An exposed, largely nonpolar helix is an awkward thing to grip. Small side chains such as alanine and valine offer little to hold, and any charge or backbone group covered along with them needs a new partner to replace water. That was the problem posed by this site on the transcriptional regulatory protein ZraR from Rosistilla, where such a helix lies beside a strand and several loops.

The target sequence: MSHITHRHRGSATVLVVDPRPVSLTALAAVIDSQGYECYCARNAKAACKAVEQRPIDMILWDVADDAAAAIDQIHALRELHPEPLADVPVILIAESCWAGLETRLDPISPARCLFKPLDPNTLIDLIQQSLWVPHVIRGHHLNVKKPLQPGWVKL

The starting design, an 88-residue helical minibinder: MKKLSKEELKELIKEALEGLGVPEVYKIEFAEKMLKYFEEKDTDKFIKFIMDAFGMDKEDAKEVLEDLIEALEELIEELRREARRRRR

Predicted starting complex, target first:
């Protein structure tokens, strides 16, 4: 039985942060299409407001033009909300020109990077893995036949 | 936030698709599915995404949604024309 802990699926809340409104809308559509509750923030101030208004299980943060600023803003966000956010995983989304960003994530752990161009299947798989590791500590083989479809995810 | 022209929206949609890594052979299919999603999903929820993403009120966000749909339709037609010319 590969799915012993199948009590919850698809109801996690994902906050998406991206200063580019069309990119943010497209990403939110992908996340929503997978059954997550999705909330959008166009900047760090809006992200802070969102985390004050509701529990957040995961954050996706597009670093846009300034990866260092994104790291600083996430760090500040965790410090302002230590109990609910200390263990909330963050996935940074960055252009490939930000290689090496992965070595700078310790201050905002738990955190991972994905580099554009993304594969939606890879993004969704990473989201599921990030949400499950802290909550599904009972078995590592539980992760599922994750991709329902090989390769590129369809909406 | 200021309104974006339909041409600006189309270019930003192209950039978003590139960022999502959509393979060339699937770009038309993905764009069509996104269009269907924009047209058929719970409109109140999707309007909220737009309000938050663009920093605008509900009435302005409804106009942006209509503009996004039109821009996506135009992009799909453009991609179909390119596919017909380049299928060799």
């Amino acid at each position: 039985m590969s799915h012993i802990t199948h009590r919850h699926r698809g109801s996690a809340t994902v906050l998406v942060v991206d200063p580019r409104p069309v990119s943010l809308t497209a990403l939110a559509a992908v996340i929503d299409s997978q059954g997550y509750e999705c909330y959008c923030a166009r900047n760090a101030k809006a992200a802070c407001k969102a985390v004050e208004q509701r529990p957040i299980d995961m954050i996706l943060w597009d670093v846009a033009d300034d990866a260092a600023a994104a790291i600083d803003q996430i760090h500040a966000l965790r410090e302002l909300h230590p109990e609910p956010l200390a263990d909330v995983p963050v996935i940074l989304i960055a252009e490939s020109c930000w290689a090496g960003l992965e070595t700078r994530l310790d201050p905002i752990s738990p955190a991972r990077c994905l580099f554009k161009p993304l594969d939606p299947n890879t993004l969704i798989d990473l989201i599921q893995q990030s949400l499950w590791v802290p909550h599904v500590i009972r078995g590592h083989h539980l992760n599922v036949k994750k991709p329902l479809q090989p390769g590129w995810v369809k909406l | 936030m200021k309104k974006l022209s339909k041409e600006e929206l189309k270019e930003l949609i192209k950039e978003a698709l590139e960022g999502l890594g959509v393979p060339e052979v699937y770009k038309i299919e993905f764009a069509e599915k996104m269009l269907k999603y924009f047209e058929e999903k719970d409109t109140d929820k999707f309007i909220k995404f737009i309000m938050d993403a663009f920093g605008m009120d509900k009435e302005d966000a409804k106009e942006v949604l209509e503009d996004l749909i039109e821009a996506l339709e135009e992009l799909i037609e453009e991609l179909r024309r390119e596919a017909r010319r380049r299928r060799r």

Nothing here was measured: the complexes were predicted, and each effect on binding was inferred from how the modelled interface scored. Every mutant was made from, and compared with, the best design so far, called the template.

The first mutant was Ala16Glu/Phe54Leu. Ala16, in binder helix 1, had rested against the target's Ser23, and Phe54, in helix 3, against its Pro21 and Val22. The mutant scored far below the template. The binder shifted, with Glu16 reaching the target's Arg20 and hydrogen bonding to the backbone of Val22 and Ser23, while Leu54 found no stable contact. Losing the ring may have outweighed the new bonds, but either substitution could have been responsible.

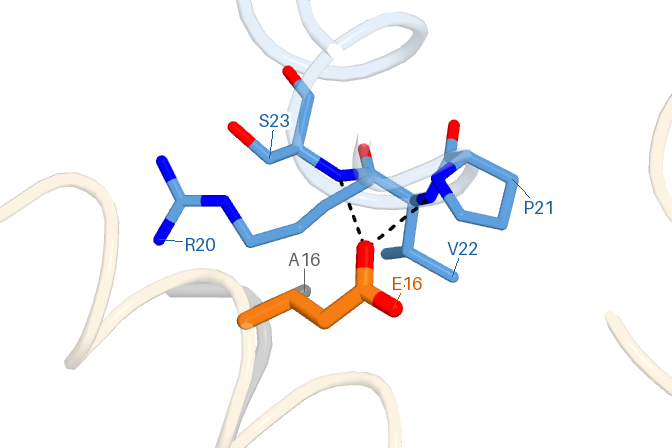
Ala16Glu near target Arg20, Pro21, Val22 and Ser23, with the old binder overlaid on the new pose; old side chains are gray, new ones orange and target residues blue. Here and below, any dashes link polar atoms that lie close in one sampled model; the text follows the consensus of the predictions, so the two can differ.

Leu12Glu put a charge in helix 1, where the leucine had touched the target's Val22. It scored about level with the template, which was retained. Glu12 still lay against that valine, probably using its methylene groups while the carboxylate stayed in water.

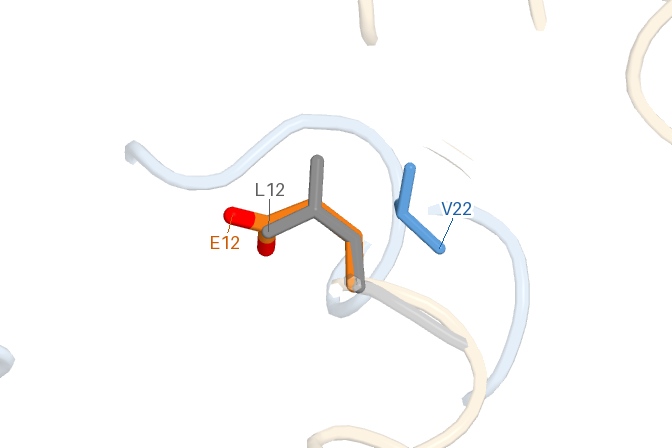
Leu12Glu beside target Val22.

Phe30Glu introduced the same charge in helix 2, replacing a ring that met the target's Val30, Trp152 and Leu155. The score fell far below the template's, and no reliable binding arrangement emerged. A carboxylate was presumably a poor substitute for a ring among three nonpolar neighbors.

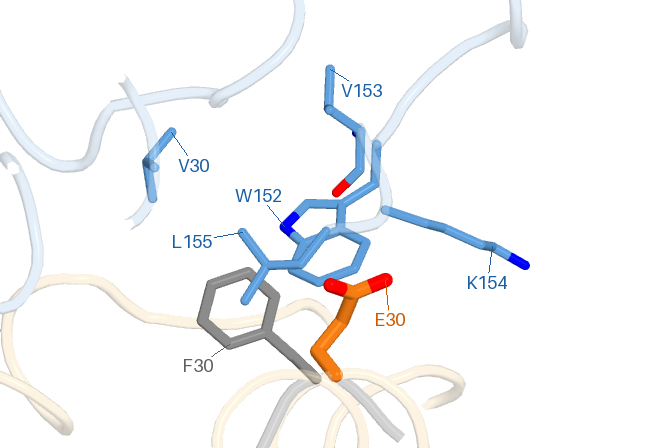
Phe30Glu overlaid on the earlier pose, near target Val30, Trp152 and Leu155.

Gly19Asn added a side chain in helix 1, where the glycine had only grazed the target's Lys116. This mutant scored below the template. Asn19 made fuller contact with Lys116, and its backbone hydrogen bonded to that of the target's Leu118. Those gains did not explain the decline; perhaps the spot needed glycine's small size or backbone freedom.

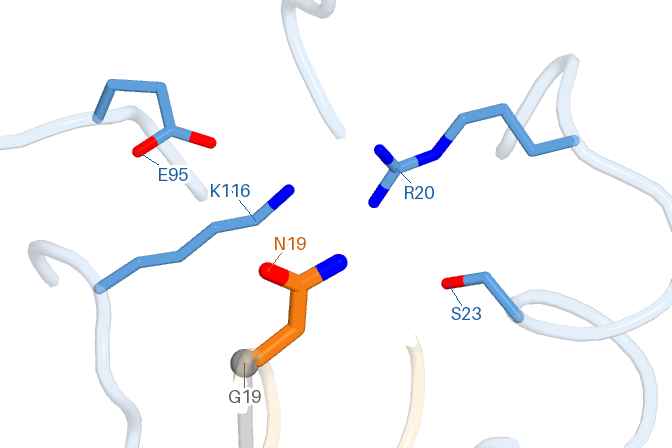
Gly19Asn with target Arg20, Ser23, Glu95 and Lys116.

Met34Phe exchanged a flexible helix 2 side chain, in contact with the target's Ala26, for an aromatic one. It landed far below the template, and the prediction could not place the binder with confidence. A rigid ring may have fitted less readily than methionine against the target helix.

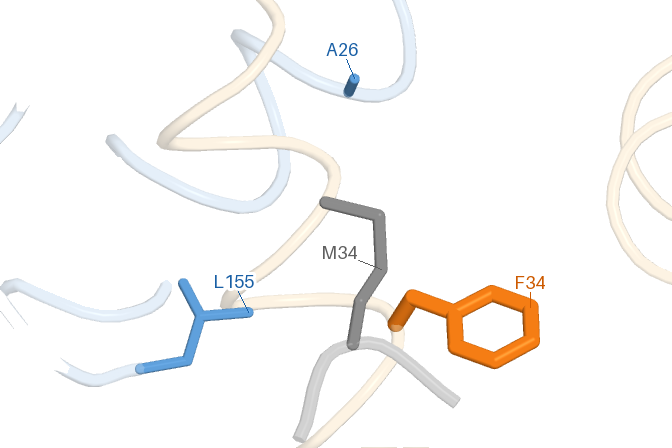
Met34Phe overlaid on the earlier pose, near target Ala26 and Leu155.

Leu12Ile/Phe49Met altered both the leucine next to the target's Val22 and a helix 3 ring that spanned its Ala28, Asp32, Cys38 and Cys40. The pair scored far below the template and left the binding geometry uncertain. Since position 12 had tolerated glutamate, the lost ring was the likelier cause, although isoleucine was never tested alone.

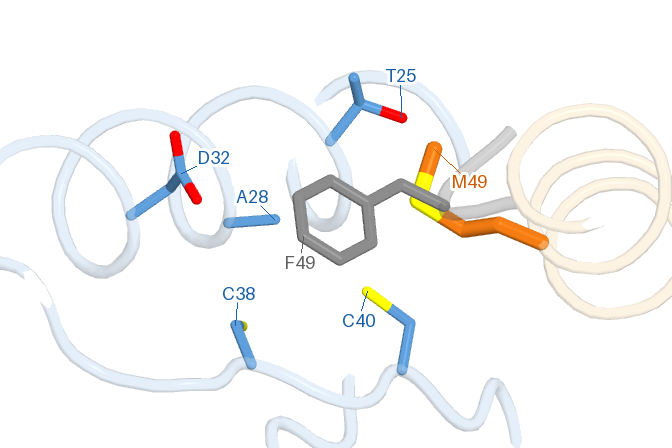
Phe49Met with target Thr25, Ala28, Asp32, Cys38 and Cys40.

In Val22Phe/Phe49Leu, that ring was replaced along with the binder's own Val22, a loop residue touching the target's Trp152. The result was far below the template. Phe22 met the target's Pro120 instead, and Leu49 reached only its Cys38. Leucine seemed too small to bridge the target's helix and strand, though the loop substitution may have shared the blame.

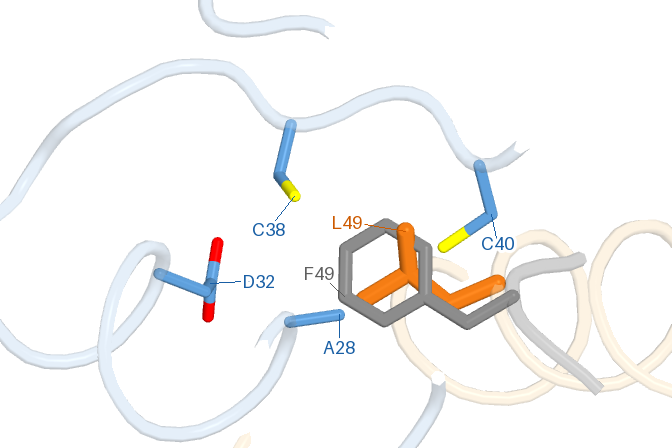
Phe49Leu with target Ala28, Asp32, Cys38 and Cys40.

Leu20Phe enlarged a helix 1 residue that had only brushed the target's Leu118. It scored below the template. The ring reached the target's Ala26, Leu27, Val30 and Pro120, so the contacts alone offered no explanation. The extra bulk may have come at a cost to the surrounding fit.

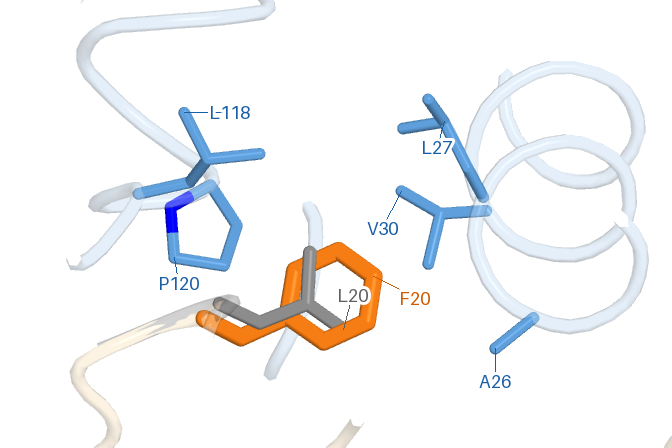
Leu20Phe among target Ala26, Leu27, Val30, Leu118 and Pro120.

Val22Ile added one carbon to the binder's loop valine, the neighbor of the target's Trp152. The score came in below the template's. Like phenylalanine before it, isoleucine touched the target's Pro120 in place of the tryptophan. Both results were consistent with a loop position that had little room to spare.

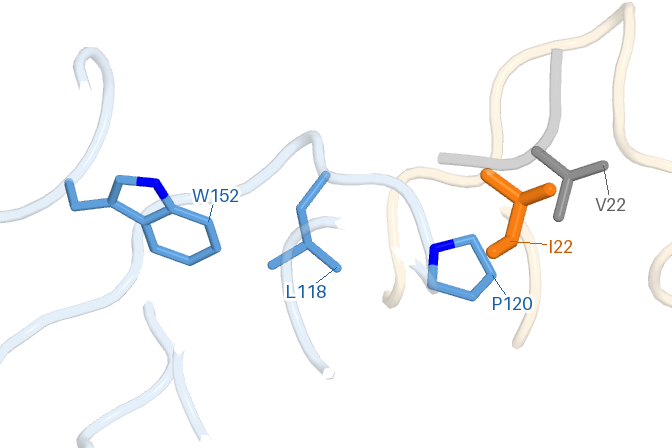
Val22Ile near target Leu118, Pro120 and Trp152.

Phe38Glu/Phe49Tyr changed a helix 2 ring in marginal contact with the target's Thr25 and Ala29, and added a hydroxyl to the ring spanning its Ala28, Asp32, Cys38 and Cys40. Together they scored below the template. Tyr49 preserved those contacts and hydrogen bonded to Asp32 and the Cys38 backbone. Glu38, however, had no lasting target contact, and the binder's Lys41 lost its salt bridge to Asp32. A new acid near that aspartate may have been unwelcome.

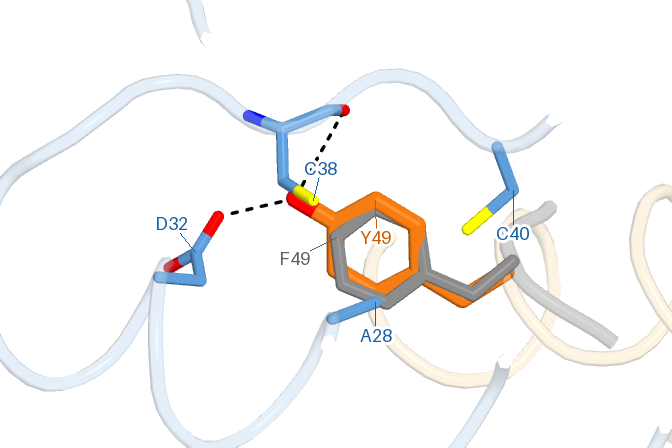
Phe49Tyr, from Phe38Glu/Phe49Tyr, with target Ala28, Asp32, Cys38 and Cys40.

Ile13Leu/Phe49Tyr paired the same substitution at 49 with one in helix 1, where Ile13 had scarcely reached the target's Val22. This mutant scored above the template and replaced it, carrying both substitutions forward. Leu13 settled against the valine, while Tyr49 kept the ring's contacts and hydrogen bonded to the target's Asp32. Either could have helped, and the result cast further suspicion on Glu38 in the previous mutant.

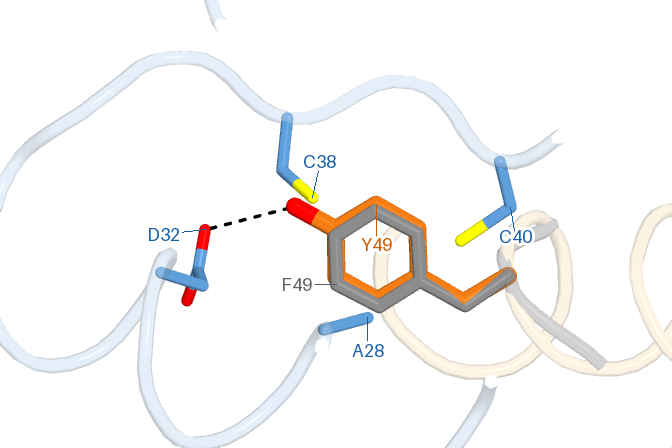
Phe49Tyr, from Ile13Leu/Phe49Tyr, with target Ala28, Asp32, Cys38 and Cys40.

Leu9Ala/Ala53Gln shortened a helix 1 residue at the fringe of the target's Val22 and lengthened a helix 3 residue nestled against its Pro21 and Leu24. It scored far below the new template, with no dependable docking arrangement. Glutamine may have crowded a close nonpolar contact, or removing leucine may have loosened the binder's own fold.

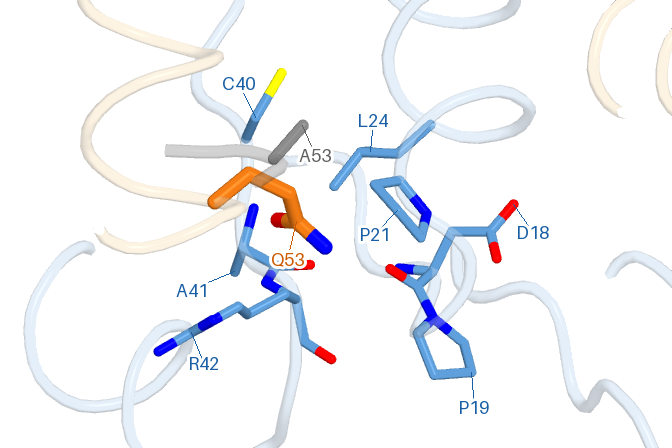
Ala53Gln overlaid on the earlier pose, near target Pro21, Leu24, Cys40 and Arg42.

Asp52Gln gave helix 3 a longer, neutral side chain where the aspartate had touched the target's Cys40. The score rose above the template's, and this mutant became the template. Gln52 contacted both Tyr39 and Cys40 of the target and hydrogen bonded to the Cys40 backbone. The binder's Tyr49 also gained a bond to the target's Cys38 backbone, and Met34 reached its Trp152. An amide, able to donate as well as accept hydrogen bonds, probably suited the exposed strand better than a short carboxylate.

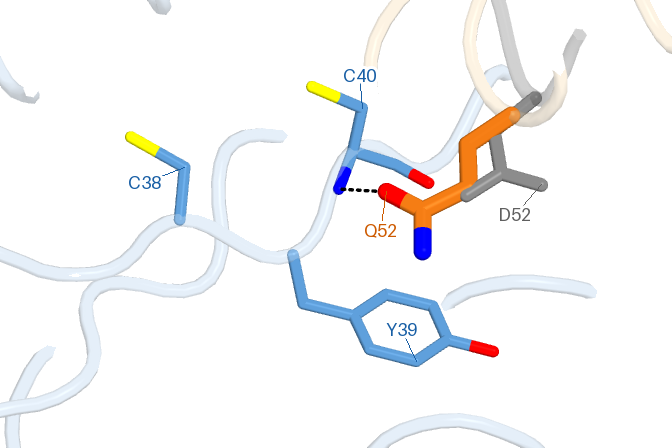
Asp52Gln beside target Cys38, Tyr39 and Cys40.

Met34Phe was then tried on this template, where the methionine touched the target's Ala26 and Trp152. It scored below the template. This time the binder was placed, with the ring against the target's Ala26, Ala29, Val30 and Leu155, but no longer Trp152. A backbone hydrogen bond between binder Leu20 and target Asp119 disappeared, while one between binder Gly21 and target Leu118 formed. In both backgrounds, methionine's flexibility seemed more useful than a ring's area.

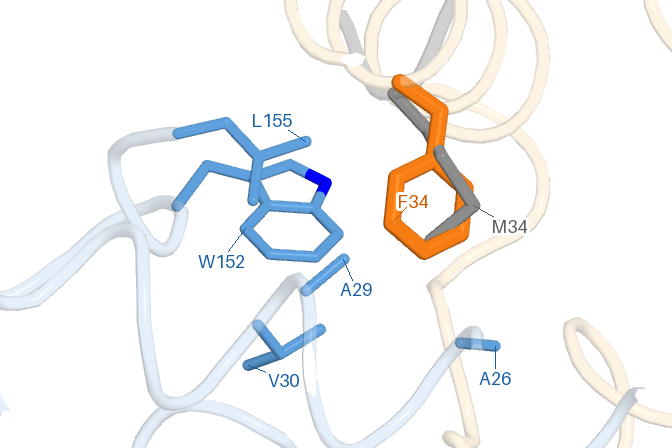
Met34Phe with target Ala26, Ala29, Val30, Trp152 and Leu155.

Gly19Leu replaced the helix 1 glycine, whose backbone by now hydrogen bonded to the target's Leu118. The mutant fell far below the template. Leu19 kept that bond and touched the target's Lys116, but the binder's Met34 lost contact with both Ala26 and Trp152. With polar and nonpolar replacements both scoring lower, a side chain here seemed to disturb how the binder sat.

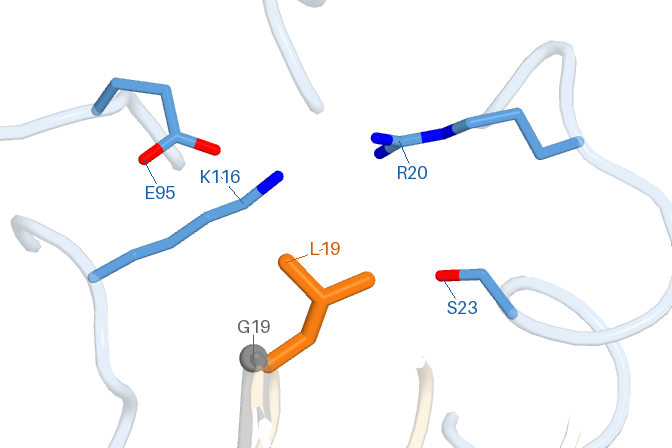
Gly19Leu with target Arg20, Ser23, Glu95 and Lys116.

Lys33Met removed a charge from helix 2, where the lysine made glancing contact with the target's Trp152 and Leu155. Its score was below the template's. Met33 only skimmed the target's Val30 and Trp152, while the binder lost the Leu20 backbone bond to Asp119 and the Met34 contact with Trp152. A greasier side chain at this rim apparently gained too little to offset those losses.

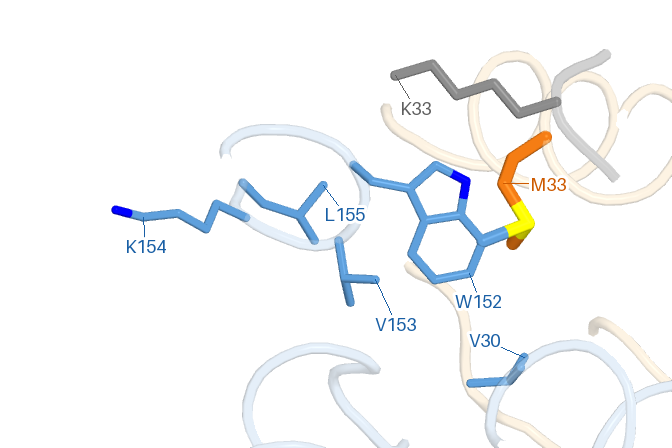
Lys33Met near target Val30, Trp152, Lys154 and Leu155.

Leu13Thr put a smaller, polar residue where the helix 1 leucine leaned on the target's Val22. It scored far below the template. Thr13 hardly reached the valine, and the binder's Lys48 came near the like-charged Arg54 of the target. Threonine, like the original isoleucine, branches close to the backbone, and both probably lacked leucine's reach here.

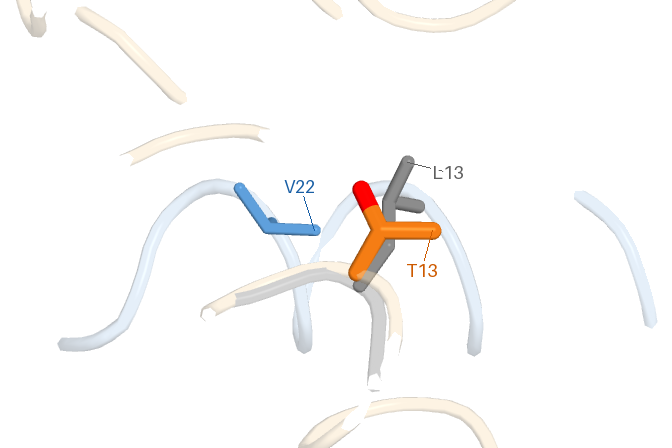
Leu13Thr beside target Val22.

The best design overall was therefore Ile13Leu/Phe49Tyr/Asp52Gln, which scored far above the starting design and had a confidently predicted interface.

Its sequence: MKKLSKEELKELLKEALEGLGVPEVYKIEFAEKMLKYFEEKDTDKFIKYIMQAFGMDKEDAKEVLEDLIEALEELIEELRREARRRRR

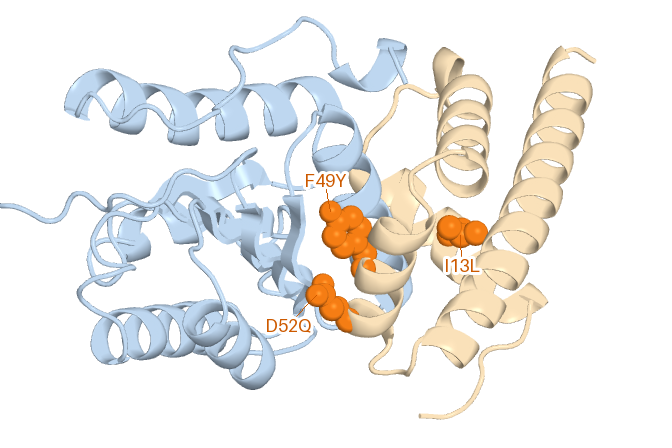
The final complex, with the target pale blue, the binder pale orange and the side chains that differ from the start as orange spheres.

The predictions favored a binder that covered the target helix with well-fitted nonpolar side chains. Leucine at binder position 13 met the target's Val22, Phe54 covered its Pro21 and Val22, and a small Ala53 sat against its Leu24, though the last two were only changed in double mutants. Toward the target's Trp152, the models preferred phenylalanine at 30 and a flexible methionine at 34.

Polar groups were favored where they had definite partners. The target's Asp32 took hydrogen bonds from the binder's Tyr37 and Tyr49 and salt bridges from Lys41 and Lys45. Tyr49 also bridged to the target's strand, where a neutral Gln52 bonded to the backbone. Across the site, the binder's Gly19 and Leu20 made backbone bonds to the target's Leu118 and Asp119.

The predictions argued against a side chain at binder position 19, extra bulk at 20 or 22, a ring at 34, an acid at 30, methionine at 33 and a short polar residue at 13. Less certainly, they disfavored an acid at 38 and losing the ring at 49. Position 12 tolerated a charge, but elsewhere simply touching more of the target was no guarantee of better predicted binding.